Interviewer: Which surface of YhcF, a GntR-family transcriptional regulator from Eubacteriales, does this 80-residue minibinder cover?

The target sequence: MEFRTDIPIYRQIATSIKEQIASGCLHPGDKLLSVREYSVFYEVSALTIQRAMQLLDREGVIHSQKGVGSFVKDGAGEIVKKDMVARLVKEFVTSMKNTGASKDEIMKLVEREAGEQEYDGT

The starting binder: PEELSREEYIREFLKIYDEAERKGLGSEEIAFAFMAVLQRYAAPSPAEKREIKEIRLEALLAHNRGGVAEGKRYLESKLQ

Predicted structure:
Amino acid sequence: MEFRTDIPIYRQIATSIKEQIASGCLHPGDKLLSVREYSVFYEVSALTIQRAMQLLDREGVIHSQKGVGSFVKDGAGEIVKKDMVARLVKEFVTSMKNTGASKDEIMKLVEREAGEQEYDGT
Amino acid sequence: PEELSREEYIREFLKIYDEAERKGLGSEEIAFAFMAVLQRYAAPSPAEKREIKEIRLEALLAHNRGGVAEGKRYLESKLQ
């Protein structure tokens, strides 16, 4: 995985795992890969994976059972969805401001795009 | 390095699962073997390489759910 330099690597790994939950790759109750397996997959130290897992635990996304592993919590999908939506909105607004768009211009564009809808095909 | 198509990568992963069944390899040994395939071979494009890495991840997660059989079923579904 190629990491951004402006965000700590362990936070990017935690986000990647949340995306796996959002996409349906990981379901509530599923066992996560081991620290060693994630270390191989992400090409980072075990310590970095442990930090990512601790963050996910603190956010209520996973829980650990000593000697067994880490598992996706019930309700993780709602937490992940909320975090993902907030991140997307923040990134969108930041990008639009960087183009010189005003608040009113941003709101207009969003209103137009959101107003488009599929007809009930009959 | 020798270039493998998407389907050839998936078949290499399936061969690793077949060996794992014969030799009793664990999930971490399988993960290292998958990495070795990715290090040894090239893909036709960066986009295809990313897809193969995602397939590897999903296979390993499927293996966590239901063992080698589940990992194999996942990989076979990606062939068609």

Designer: Binder helix 2 covers target S34, R36, E37 and V40. Helix 3 runs from target F41, past Q20, C25, L26 and L33, to the loop around D30. All structures here are computed, and every statement about binding rests on a prediction for the interface, not a measurement.

Interviewer: How does the first round, E28S+L57H, fare?

Designer: Predicted affinity is far lower. Binder E28 originally hydrogen-bonds to target S34 and forms a salt bridge with R36, while binder L57 rests against target Q20 and F41. The variant has no reliable pose, and neither swap can be singled out.

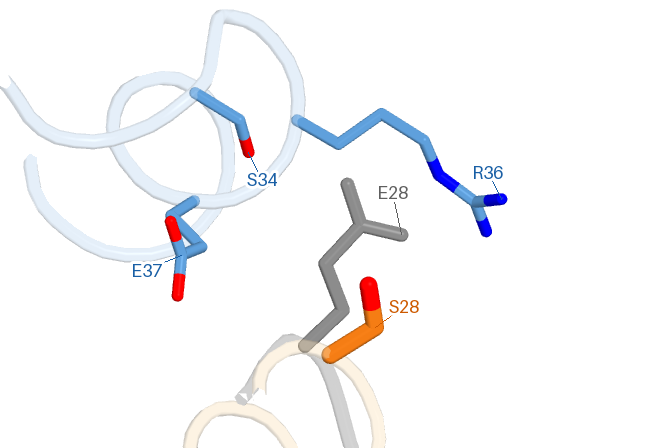
E28S overlaid on the earlier pose, with the old side chain gray, the new one orange and target S34, R36 and E37 blue. The close-ups each come from a single predicted structure, whose polar contacts are dashed; only those that persist from model to model count as bonds in the text.

Interviewer: What about E28A alone?

Designer: It is expected to be a much weaker binder, with no trustworthy placement. Alanine's side chain can form neither the hydrogen bond nor the salt bridge, suggesting that these help anchor helix 2.

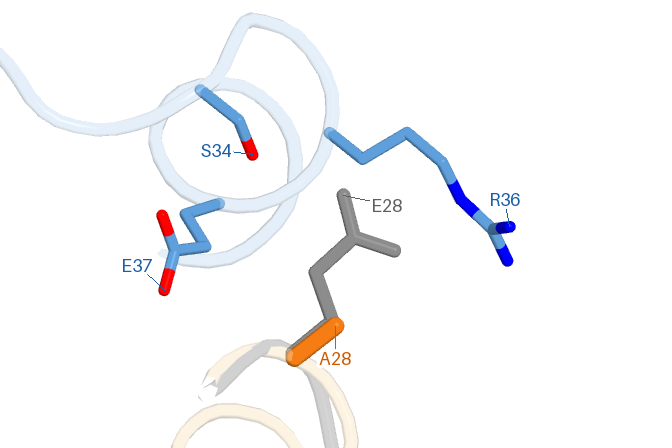
E28A overlaid on the earlier pose beside target S34, R36 and E37.

Interviewer: And M35E+N64R?

Designer: The pair is predicted to destabilize the complex greatly. In the baseline, binder M35 touches target V40, and binder N64 hydrogen-bonds to the backbone of target K31 and L32. Both swaps introduce charge, but the uncertain pose leaves their roles unresolved.

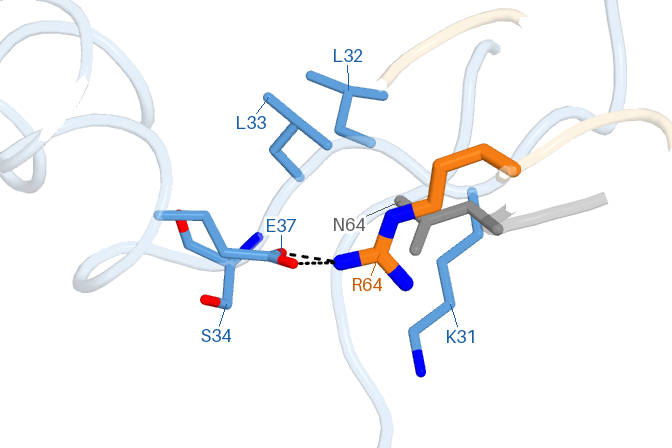
N64R beside target K31, L32, L33, S34 and E37.

Interviewer: What does L57F do?

Designer: It lowers predicted affinity. Leucine's place against target Q20 and F41 may not accommodate a rigid ring, although there is no dependable pose to show this.

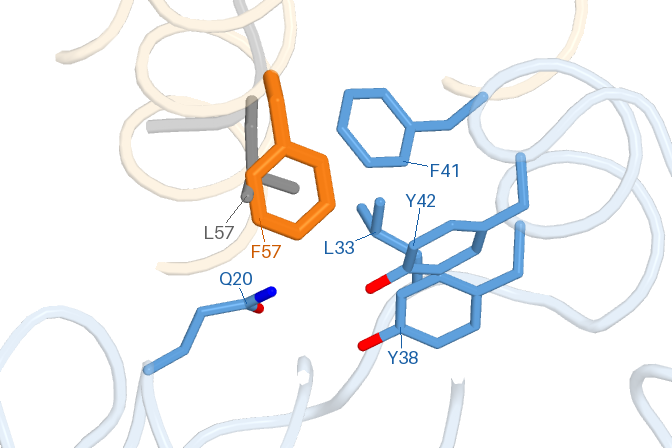
L57F among target Q20, L33, Y38, F41 and Y42.

Interviewer: How about E28Q?

Designer: A weaker binder is expected, and its placement is unclear. Glutamine keeps glutamate's length and can hydrogen-bond, so the charge facing target R36 probably matters.

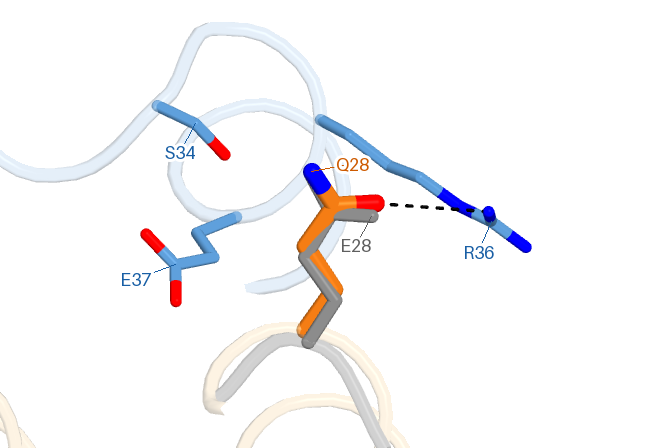
E28Q with target S34, R36 and E37.

Interviewer: And K53F?

Designer: Predicted affinity drops. Binder K53 only grazes target F41, and the variant cannot be placed reliably, so the contacts don't explain why.

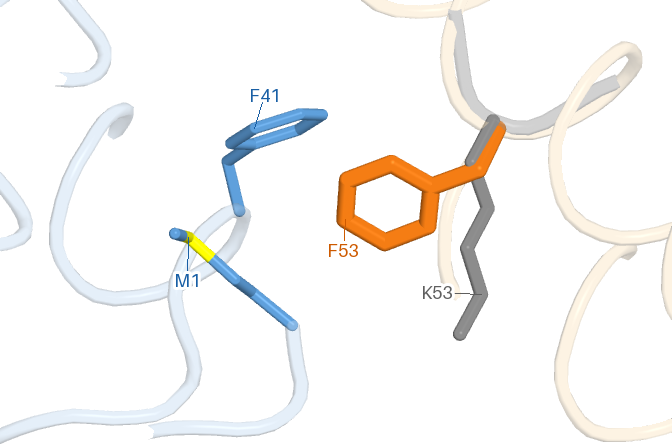
K53F overlaid on the earlier pose near target M1 and F41.

Interviewer: What comes of S27D+N64R?

Designer: It is predicted to destabilize the complex, leaving the pose unsettled. Binder S27 hydrogen-bonds to target E37, which aspartate might repel. Arginine may also be too long to reproduce asparagine's bonds to the target backbone.

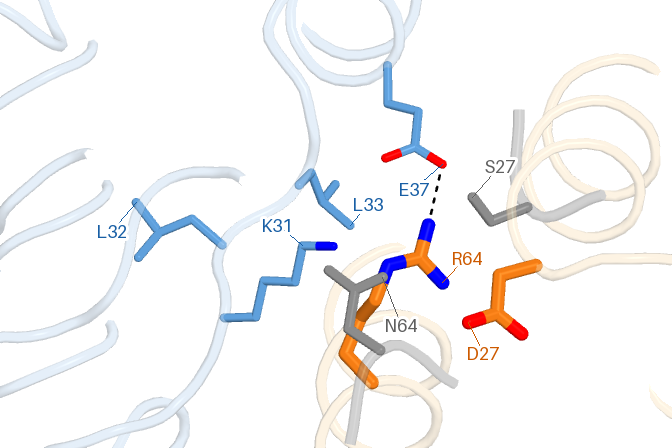
S27D and N64R with target K31, L32, L33 and E37.

Interviewer: How does M35E+H63Y fare?

Designer: It is expected to be a stronger binder and replaces the starting design as the baseline. Binder E35 still touches target V40, while position 63 has no steady target contact before or after. Binder F32 gains packing with target R36, and binder L57 with target L33, so the benefit may be indirect. Neither swap earns sole credit, but N64R now looks the likelier problem in M35E+N64R.

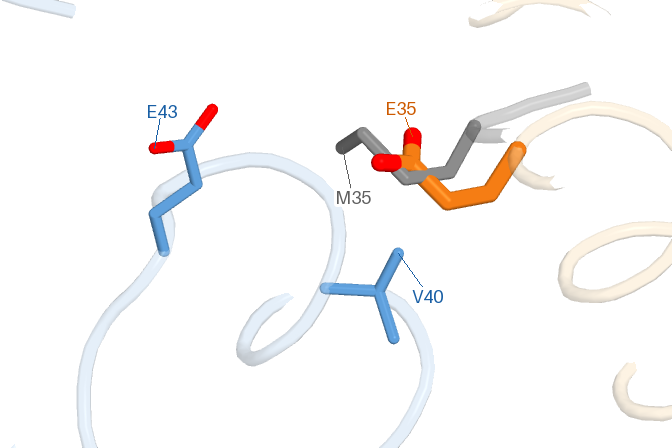
M35E near target V40 and E43.

Interviewer: From there, what does E28M do?

Designer: Predicted affinity falls sharply, and no convincing pose emerges. Methionine has the reach but lacks the carboxylate that engages target S34 and R36, again suggesting a need for charge.

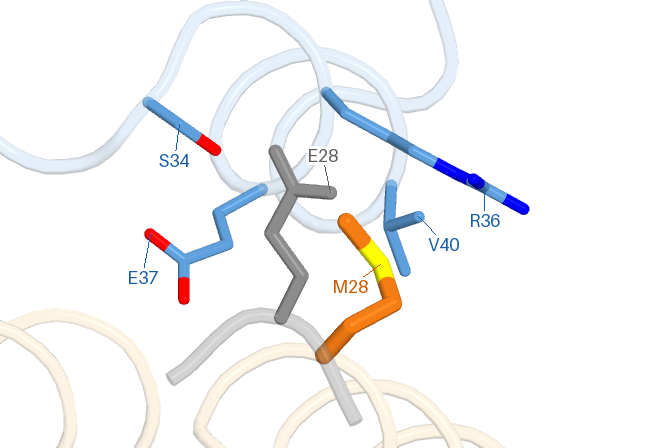
E28M beside target S34, R36, E37 and V40.

Interviewer: And E28S+F32Q?

Designer: This is expected to be a weaker binder. Serine merely brushes target R36 and E37, without glutamate's salt bridge or hydrogen bonds. Binder F32 lies against target R36 and V40, whereas glutamine finds no lasting contact. Either loss could contribute.

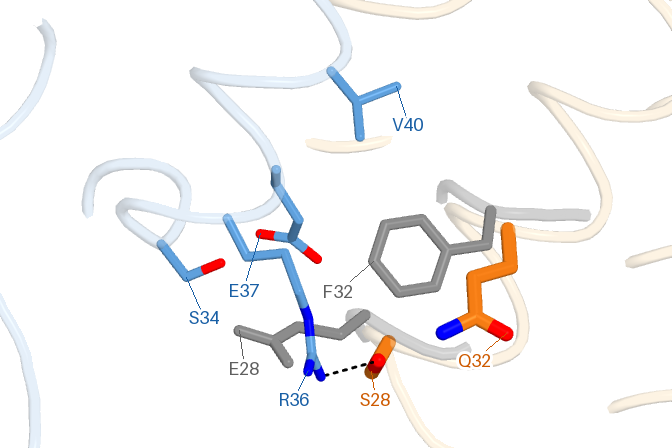
E28S and F32Q with target S34, R36, E37 and V40.

Interviewer: What about S27Y?

Designer: Predicted affinity is lower. Tyrosine leans on target E37 instead of hydrogen-bonding to it. Binder E28 loses its bond to target S34, and binder E28 and A31 lose packing against target E37, so the ring may be shifting helix 2. New contacts from binder E54 to target F41 and binder R56 to target E37 apparently don't compensate.

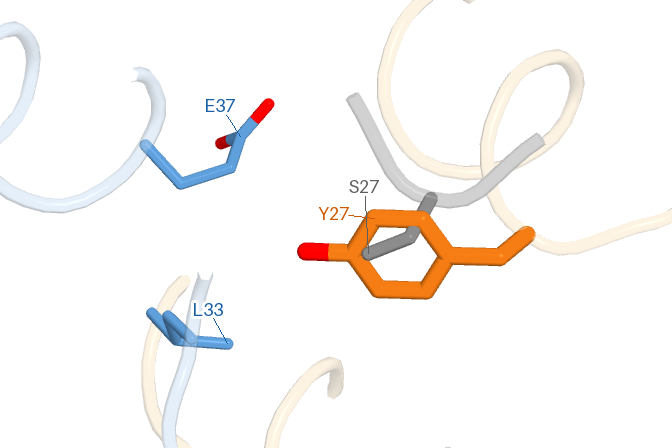
S27Y beside target L33 and E37.

Interviewer: What happens with E35V+N64I?

Designer: The complex is predicted to be much less stable, with no credible pose. Isoleucine's side chain cannot replace asparagine's hydrogen bonds to the backbone of target K31 and L32. Valine, at the position facing target V40, is shorter than glutamate and less suited to helices, so it may contribute too.

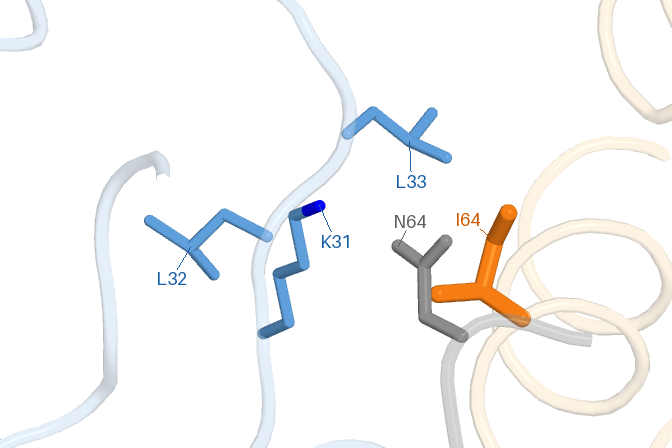
N64I near target K31, L32 and L33.

Interviewer: And F32S+L57V?

Designer: A weaker binder is predicted. Serine gives up the ring's contacts with target R36 and V40, while valine keeps target L33 and F41 but loses Q20. Binder L61 picks up target L32, but other contacts vanish, including binder E28's bond to target S34. The smaller side chains probably leave the interface underfilled.

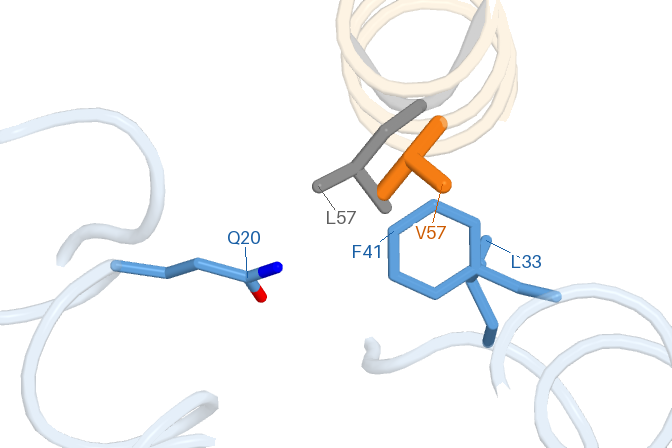
L57V with target Q20, L33 and F41.

Interviewer: What does L61Y do?

Designer: Predicted affinity is far higher, and this becomes the baseline. Tyrosine retains leucine's packing against target L26 and L33, extends it to C25 and Y38, and hydrogen-bonds to Q20 and Y38. A ring tipped with a hydroxyl seems well matched to this hydrophobic patch with polar partners nearby.

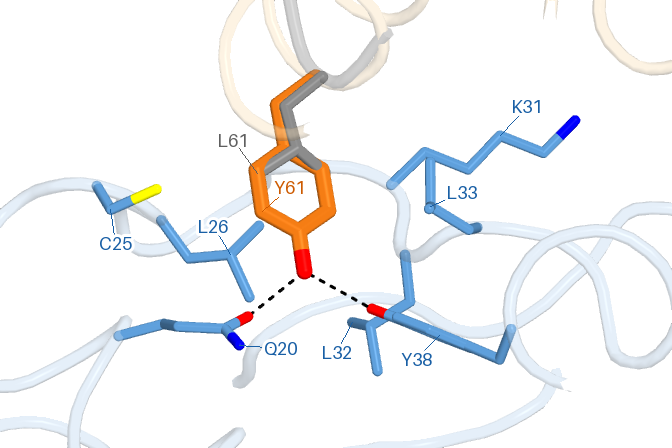
L61Y among target Q20, C25, L26, L33 and Y38.

Interviewer: How about E54R+G71A?

Designer: The pair lowers predicted affinity. Neither binder position, 54 in helix 3 or 71 in helix 4, steadily touches the target before or after, so the contacts offer no explanation.

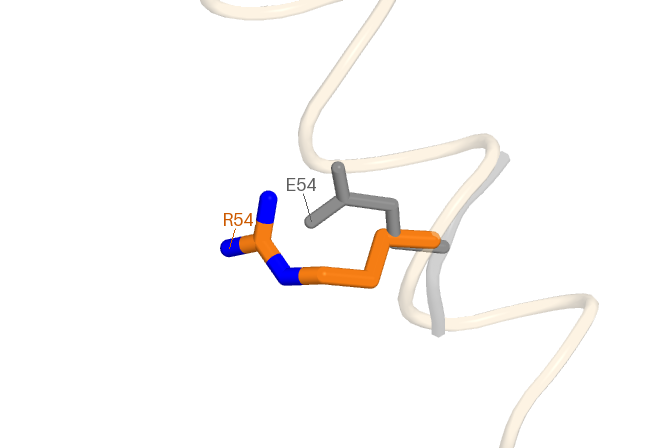
E54R, with no target residue close enough to draw.

Interviewer: And E35M+R56I?

Designer: It is predicted to stabilize the complex, and both swaps are kept. The restored methionine reaches target F41 as well as V40, and isoleucine preserves arginine's contact with F41. Binder K53 now packs against target F41 and hydrogen-bonds to its backbone. Nonpolar neighbours plausibly suit that ring better than charged ones, though neither swap is isolated.

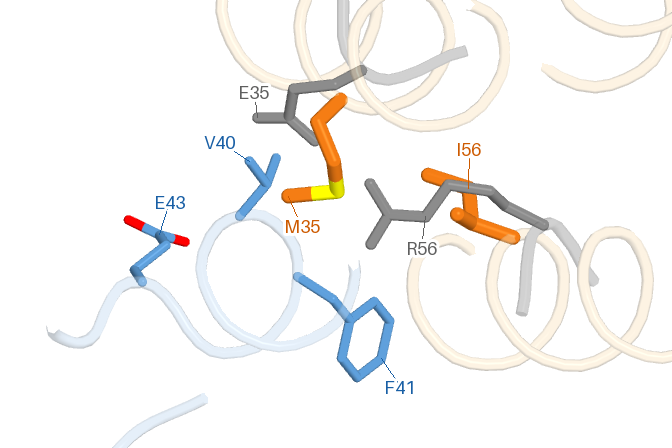
E35M and R56I with target V40, F41 and E43.

Interviewer: Which design is best overall?

Designer: That one, which differs from the start by R56I+L61Y+H63Y. It is expected to be a much stronger binder than the starting design, and its interface is confidently modelled.

Its sequence: PEELSREEYIREFLKIYDEAERKGLGSEEIAFAFMAVLQRYAAPSPAEKREIKEIILEALYAYNRGGVAEGKRYLESKLQ

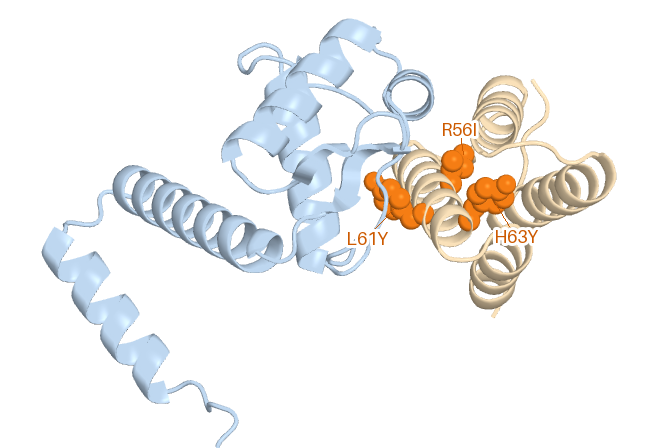
The final complex, with the target pale blue, the binder pale orange and side chains that differ from the start as orange spheres.

Interviewer: What does this target want from a binder?

Designer: The predictions most clearly favor glutamate at binder position 28, facing target S34 and R36, and tyrosine at binder position 61, packing while bonding to target Q20 and Y38. They also prefer a small serine at binder position 27 and leucine at 57. Paired swaps give less direct support for binder F32 against target R36 and V40, nonpolar binder M35 and I56 around target F41, and binder N64 bonding to the target's loop backbone.

They favor keeping binder K53, which ends up in a salt bridge with target E43. On the binder, they argue against removing the charge at 28, placing aromatic rings at 27, 53 or 57, and shrinking 32 and 57 together.